User: The target is the bacterial nitrogen regulatory protein P-II. What chemical problem does its site pose?

Target sequence: MSEEASNNDSSGLDVITVIVQRGKTDPIVKAMTRAGAGGVTIYFGRGTGVRERLGLLGIAIQPEKEIIVTVTPKAITDAVFDATVKAGKLDHPGMGFAYTQDVGRVVGLIPTKKEGDGE

Starting minibinder: SPIARLQIGGKPVEIENAELLEHEDDFIRLRVKKENLEEVVFKLNILALKYSGKPIRFEIEVED

Predicted starting complex, target first:
């Protein structure tokens, strides 16, 4: 008898978000996947939630910025994040930035376990 | 609303509120309206964690 929902509000997942100049994403994506990320998403966006943190300076609204997102099991988040920082040189001014967020609880995103559509 | 029909790790999946633009083994490009972006991004990445045996990259053109 297990308590799936009462596992102290944790999905066991983090999200890593990276904001970089266009053209700088490929080495970061490769570093993320080499460190264990299974899927990496790149999108062009002005203001998907993250805009509120970026738009205060105006710099983050530049059309050349791209956003990289990956969802990681907490066991590998630090490894993926450290690889991301190194590959993007994100500890240098002007190279972009990255942050992590705890997913916390999540429901409703994963299709049922059935593979019925696949058969 | 559009439905992207694609494969992740060899598993067919349907992603609601996404338009499929390009699909290769390790690369998928989609168009997604801004209001659906977070749901689609999380779903894709979680499905990749669950099913992908090798890394996969998603690119999303965000539609306002």
């Amino acid at each position: 008898m297990s308590e799936e929902a009462s596992n102290n509000d944790s999905s066991g997942l983090d999200v890593i978000t990276v904001i970089v100049q266009r053209g700088k994403t490929d080495p970061i994506v490769k570093a993320m996947t080499r460190a264990g990320a299974g899927g990496v998403t790149i999108y062009f966006g002005r203001g998907t939630g993250v805009r509120e943190r970026l738009g205060l300076l105006g710099i983050a609204i530049q059309p050349e910025k791209e956003i990289i997102v990956t969802v990681t099991p907490k066991a590998i988040t630090d490894a993926v994040f450290d690889a991301t920082v190194k590959a993007g040189k994100l500890d240098h001014p002007g190279m972009g930035f990255a942050y992590t967020q705890d997913v916390g609880r999540v429901v409703g995103l994963i299709p049922t376990k059935k593979e019925g559509d696949g058969e | 609303s559009p439905i992207a029909r694609l494969q992740i790790g060899g598993k067919p999946v349907e992603i609601e509120n996404a338009e499929l633009l390009e699909h290769e083994d390790d690369f998928i490009r989609l168009r997604v309206k801004k209001e659906n972006l977070e749901e689609v991004v999380f779903k894709l990445n979680i499905l990749a964690l669950k099913y992908s045996g090798k890394p996969i990259r998603f690119e999303i053109e965000v539609e306002d």

Expert: The site combines a strand edge, whose backbone needs hydrogen-bond partners, with a largely hydrophobic sheet face. A binder has to cover the greasy surface while satisfying the polar groups it shields from water. The starting design pairs a strand with the edge and lays a helix across the face. All structures and changes in binding discussed here are computed, and none is confirmed by measurement.

User: The start is our first working design, against which a mutant is judged. Would A48D outcompete it for the target?

Expert: No, it is predicted to lose badly. Ala48, on the binder helix, only grazes target Gly38 and Gly39. Aspartate presses against both and hydrogen-bonds to the Gly39 backbone, but that probably cannot repay the cost of burying a charge in so little space.

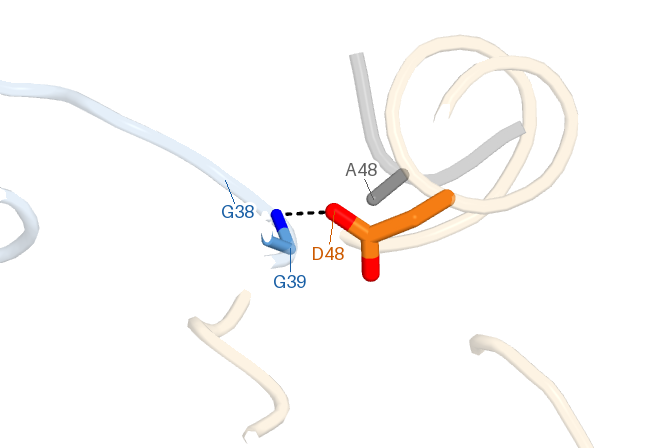
A48D beside target Gly38 and Gly39, with the old side chain gray, the new one orange and target residues blue. Dashes in these pictures mark polar contacts in a single prediction; the text follows the consensus of the predictions, so the two can differ.

User: Say whether I46Q with L49I hurts or helps binding.

Expert: The pair hurts predicted binding severely. On the binder helix, Ile46 touches target Leu13 and Ile110, and Leu49 rests on target Pro73. The mutant cannot be placed reliably. Polar glutamine may suit that oily patch poorly, though either replacement could be responsible.

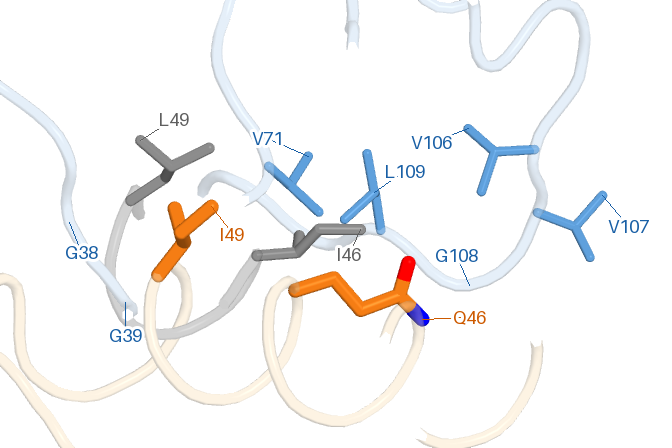
I46Q and L49I, with target residues including Val71, Val106 and Leu109.

User: Tell me if I60Y compromises binding.

Expert: Yes, modelled binding is much weaker. Ile60, on the binder strand, lies against target Thr41 and Tyr43 and pairs with the backbone of target Ile42 and Phe44. Tyrosine keeps only the Thr41 and Ile42 interactions. Those losses need not be the cause; the ring may simply be too bulky here.

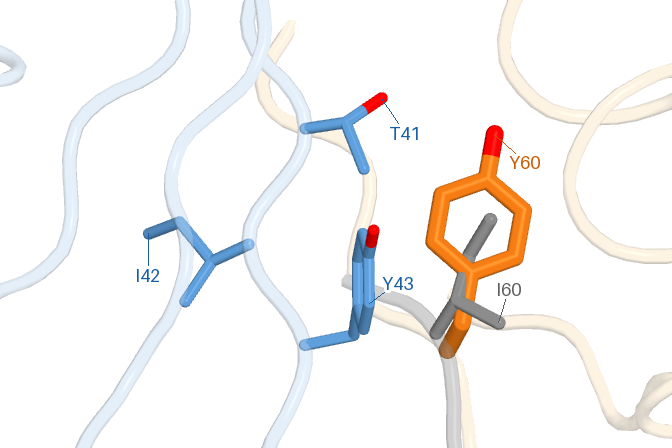
I60Y with target Thr41, Ile42 and Tyr43.

User: Could L49E with F58W cost the binder some grip?

Expert: Yes, the predicted grip loosens greatly. Binder Leu49 covers target Pro73, while binder Phe58 sits on target Thr41 and makes backbone bonds to Val40 and Ile42 on either side. No dependable pose emerges for the mutant. A charge against proline, an oversized ring or both could explain it.

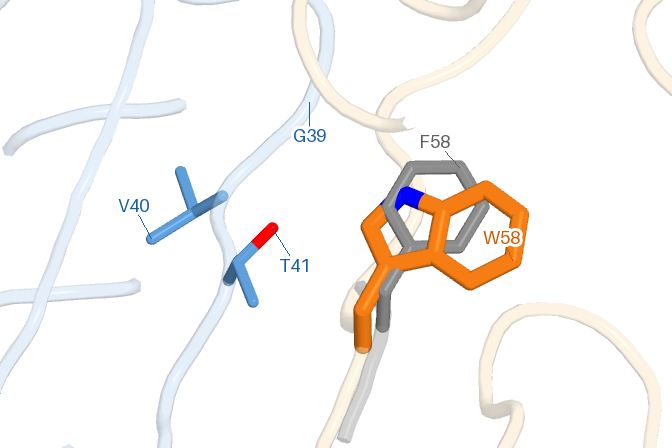
F58W with target Gly39, Val40 and Thr41.

User: Would K11Q with F58I outcompete the working design?

Expert: No, it is expected to fall far behind. Binder Lys11 has no lasting contact, and glutamine merely brushes target Lys114. Binder Ile58 keeps phenylalanine's backbone bonds and its contact with target Thr41, so the contacts leave this loss unexplained.

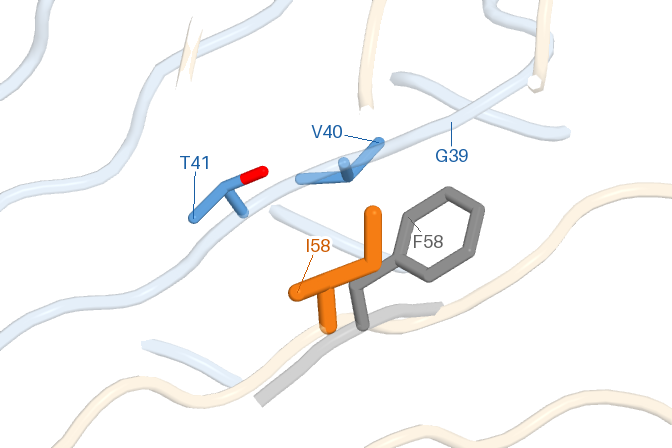
F58I with target Gly39, Val40 and Thr41.

User: Does I46Y hurt or help?

Expert: It helps predicted binding, and this mutant becomes the working design. Tyrosine keeps isoleucine's contacts with target Leu13 and Ile110 and adds target Leu109, so the larger ring plausibly covers this hydrophobic patch more fully. Elsewhere, binder Asn45 and Val62 gain hydrogen bonds to the backbone of target Val69 and Arg46, respectively, although binder Arg31 comes near the like charge of that arginine.

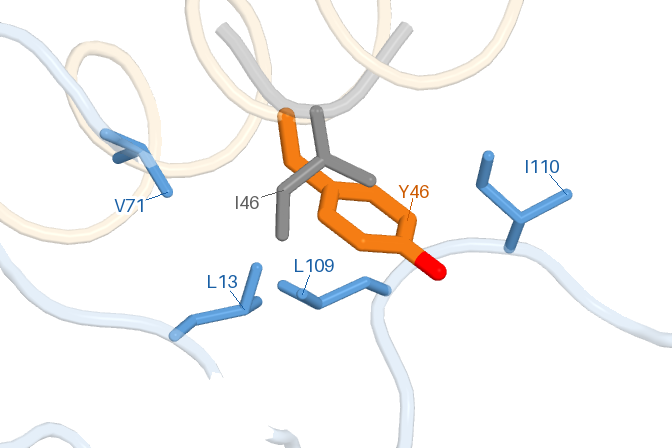
I46Y with target Leu13, Val71, Leu109 and Ile110.

User: Does L37F compromise binding?

Expert: Yes, heavily, according to the prediction. Leu37 on the binder helix leans on target Tyr43. Phenylalanine keeps that contact and reaches target Leu54, but binder Val41 loses touch with the tyrosine. The ring may gain its extra reach by disturbing a neighbour's packing.

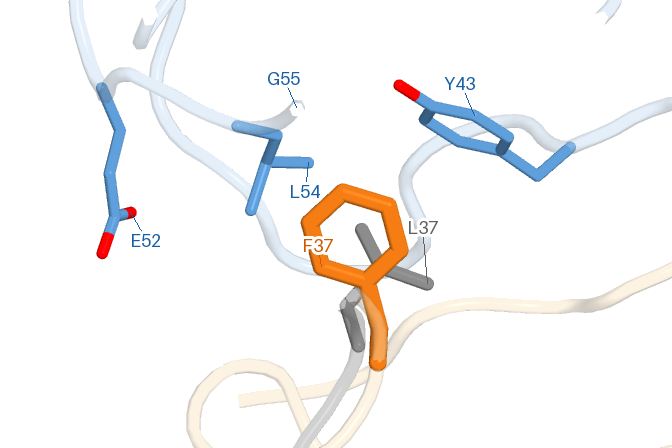
L37F with target Tyr43, Glu52 and Leu54.

User: Could L37R cost some grip?

Expert: Yes, the modelled grip slackens sharply. Arginine still meets target Tyr43, and it also touches target Leu54 and hydrogen-bonds to its backbone. Added contacts again bring no benefit, which suggests that compact leucine fits this spot better than longer side chains.

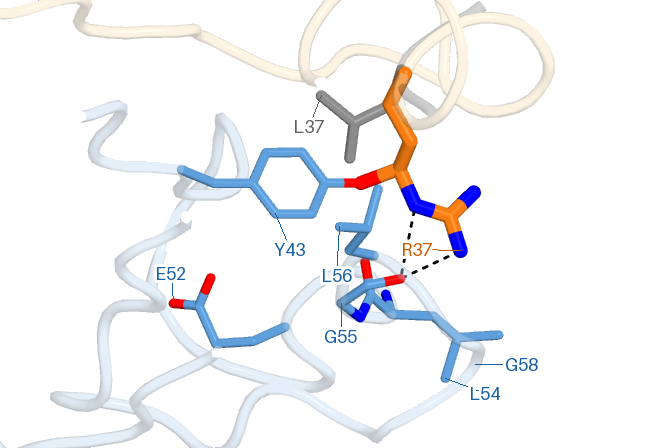
L37R with target Tyr43, Glu52, Leu54 and nearby residues.

User: Would P55L with I56E outcompete the working design?

Expert: No, it is predicted to lose by a wide margin. Pro55, in a binder loop, rests on target Thr33, and binder Ile56 pairs with the backbone of target Gly38 and Val40. The mutant has no trustworthy placement. Losing proline's rigidity or adding a charge might unsettle the start of the strand.

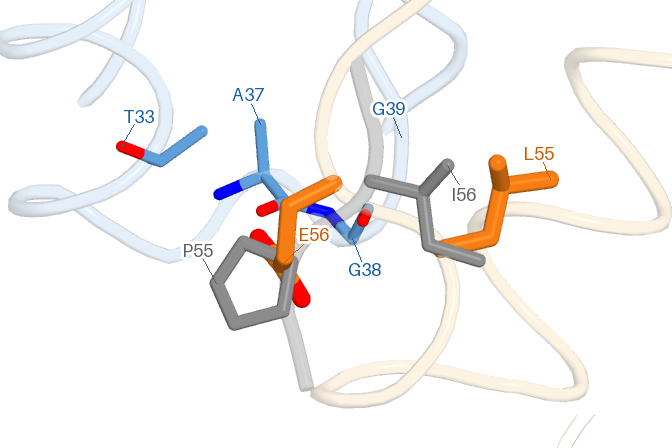
P55L and I56E laid onto the earlier design's pose, with target Thr33, Ala37, Gly38 and Gly39.

User: Say whether I60F hurts or helps.

Expert: It hurts, with a large computed loss. Binder Ile60 fits against target Thr41 and Tyr43, whereas the phenylalanine mutant finds no convincing pose. Since tyrosine also fares poorly, aromatic bulk is a likelier problem than tyrosine's hydroxyl.

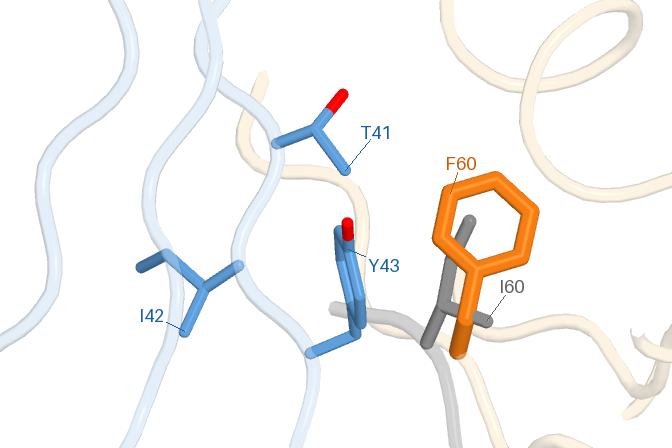
I60F with target Thr41, Ile42 and Tyr43.

User: Tell me if A48K compromises binding.

Expert: Yes, predicted binding drops steeply. Binder Ala48 sits lightly over target Gly38 and Gly39, and with lysine the binder's placement becomes uncertain. Both charges fare badly here, suggesting that the close approach to the target backbone calls for something small and neutral.

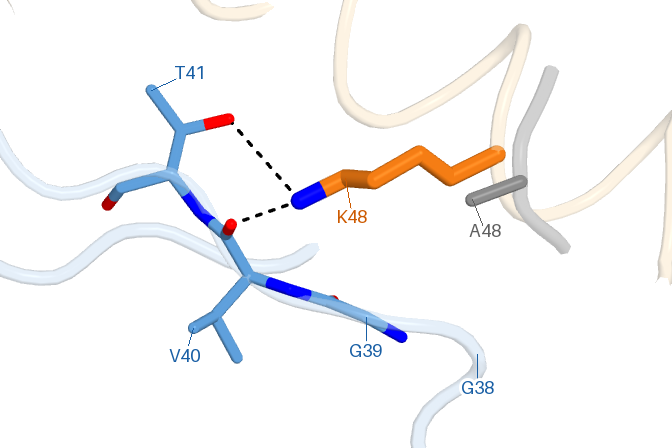
A48K with target Gly38 through Thr41.

User: Could E59L cost the binder some grip?

Expert: No, the expected grip stays about as before. Glu59 on the binder strand touches target Ile42. Leucine adds target Phe44, while binder Val62 loses its backbone bond to target Arg46, so the changes may cancel. The working design keeps Glu59.

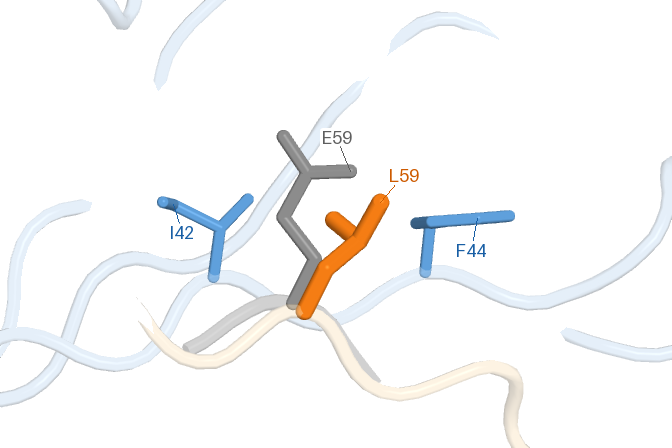
E59L with target Ile42 and Phe44.

User: Would N45D outcompete the working design?

Expert: No, it is modelled as far weaker. Asn45 on the binder helix hydrogen-bonds to target Thr41 and the backbone of target Val69, and nestles against target Thr70 and Val71. Aspartate yields no reliable pose. It is similar in size but charged and unable to donate a hydrogen bond, probably a poor match for this sheltered spot.

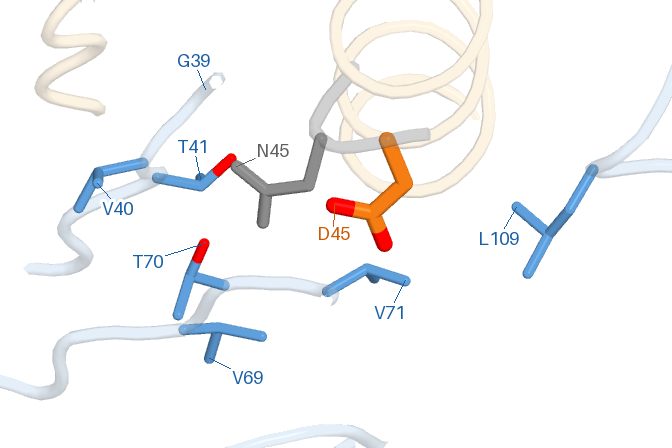
N45D with target residues including Thr41, Val69, Thr70 and Val71.

User: Does K34R with F42I hurt or help?

Expert: It hurts predicted binding. Binder Lys34 only skims target Glu52, and arginine holds no steady contact. Binder Phe42 fits among target Val15, Val71, Val103 and Leu109, whereas isoleucine loses Val103 and scarcely reaches the others. Binder Asn45 also switches backbone partners, and binder Glu61 and Val62 lose interactions. An underfilled hydrophobic patch seems likely, though neither replacement is tested alone.

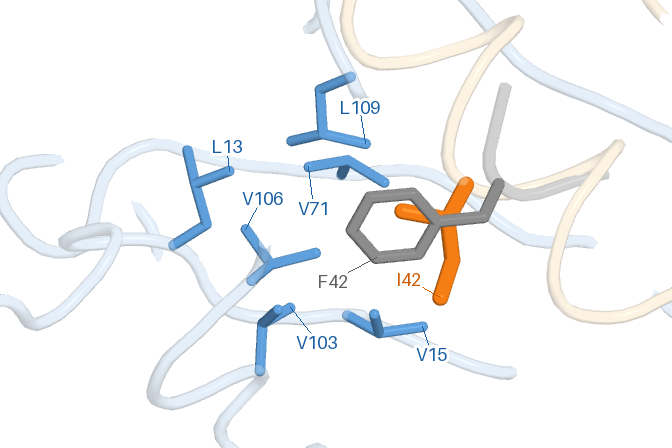
F42I with target residues including Val15, Val71, Val103 and Leu109.

User: Tell me if E16D with I60L compromises binding.

Expert: It doesn't; predicted binding strengthens, and both replacements enter the working design. Binder position 16 has no steady target contact either way. Leu60 keeps the packing on target Thr41 and the backbone bond to target Ile42, but gives up target Tyr43 and Phe44, as tyrosine does. Binder Glu61 and Val62 also lose interactions with target Phe44, while binder Arg31 moves away from target Arg46. Reduced repulsion or an easier fit may help, but the contacts don't settle the cause or which replacement deserves credit.

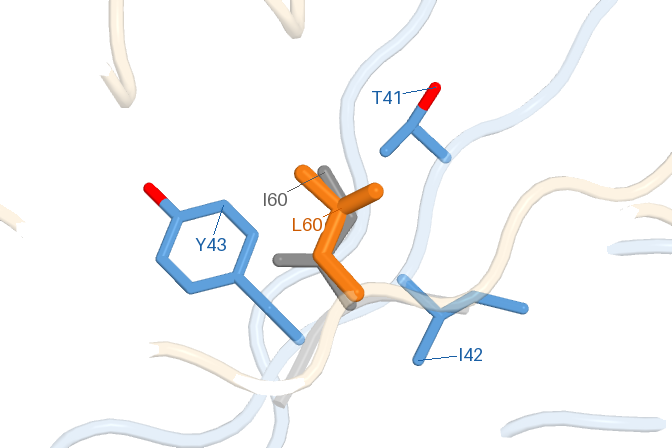
I60L with target Thr41, Ile42 and Tyr43.

User: Could N45I with E59M cost some grip?

Expert: Yes, the computed grip is much looser, and the pose changes. Binder position 45 loses its hydrogen bonds and instead touches target Ile42 and Val69, while position 59 shifts from target Ile42 to Tyr43. Alongside N45D, this suggests that the amide helps position the helix, though methionine may contribute to the loss.

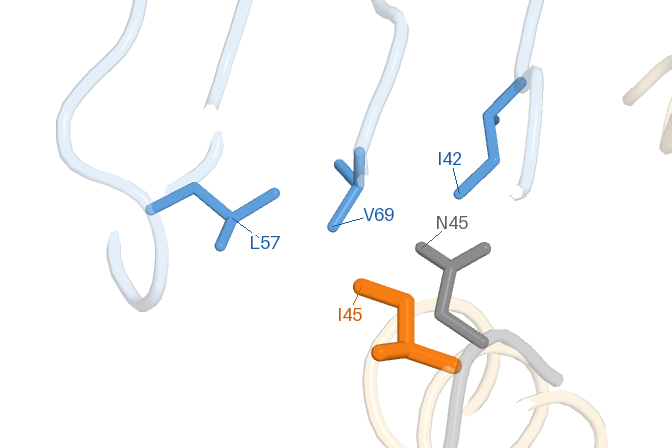
N45I with target Ile42, Leu57 and Val69, the old binder laid onto the new pose.

User: Would F58H outcompete the working design?

Expert: No, it is predicted to lose. Histidine preserves phenylalanine's backbone pairing and its packing on target Thr41, adding a hydrogen bond to that threonine and contact with target Gly39. Stripping water from the more polar ring may cost more than the new bond returns.

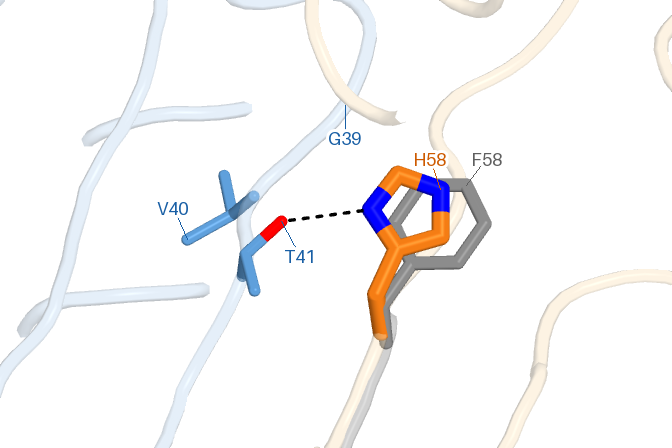
F58H with target Gly39, Val40 and Thr41.

User: Say whether I56M hurts or helps.

Expert: It hurts modelled binding greatly. Both residues make the same backbone bonds to target Gly38 and Val40, and binder Asn45 even gains one to the backbone of target Thr41, so the contacts offer no explanation. Perhaps branched isoleucine holds the strand in shape better than flexible methionine.

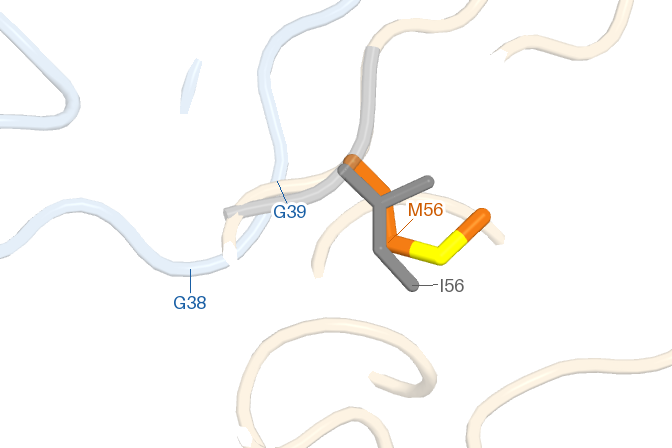
I56M with target Gly38 and Gly39.

User: Does V41L compromise binding?

Expert: Yes, the predicted loss is large. At this binder helix position, valine and leucine both touch target Thr41, Tyr43 and Val69, but in the mutant binder Asn45 loses contact with target Thr70. The extra carbon may nudge the helix off its seat.

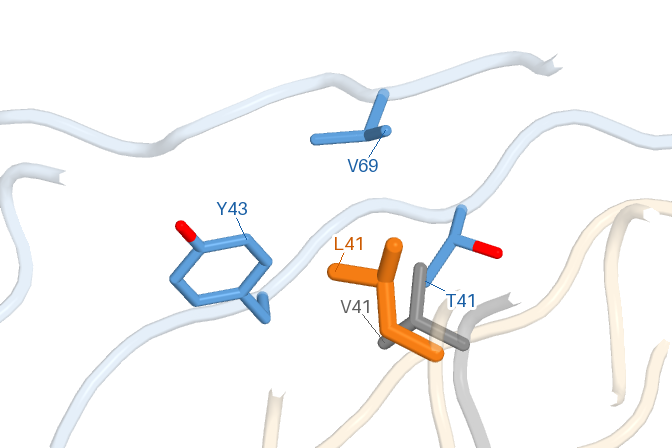
V41L with target Thr41, Tyr43 and Val69.

User: Which design comes out best?

Expert: The one carrying E16D, I46Y and I60L. It is predicted to bind far better than the start, and its interface is modelled with confidence.

Final sequence: SPIARLQIGGKPVEIDNAELLEHEDDFIRLRVKKENLEEVVFKLNYLALKYSGKPIRFELEVED

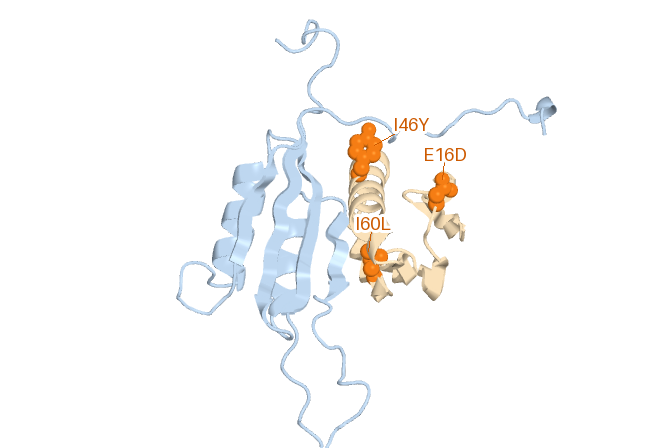
The final complex, with the target pale blue, the binder pale orange and the side chains changed by E16D, I46Y and I60L as orange spheres.

User: What does this target want from a binder?

Expert: The predictions favor a strand that pairs with target Gly38, Val40 and Ile42 through binder Ile56, Phe58 and an aliphatic residue at 60, leucine in the best design. Side chains matter there even when the backbone makes the bonds. Nearby, binder Pro55 rests on target Thr33, and binder Arg57 forms a salt bridge with target Asp26.

On the binder helix, they favor aromatic Phe42 and Tyr46 over the patch around target Leu13, Val15 and Leu109, and the neutral amide of Asn45 bonded to target Thr41 and Val69. Binder Leu37, Val41 and Leu49 supply compact hydrophobic packing, and Ala48 stays small opposite the target's glycines.

They disfavor charge at binder positions 45 and 48, extra bulk at 37 and 41, and aromatic rings at 60. An added contact or hydrogen bond is not enough to improve predicted binding unless the side chain's size and polarity also suit its surroundings.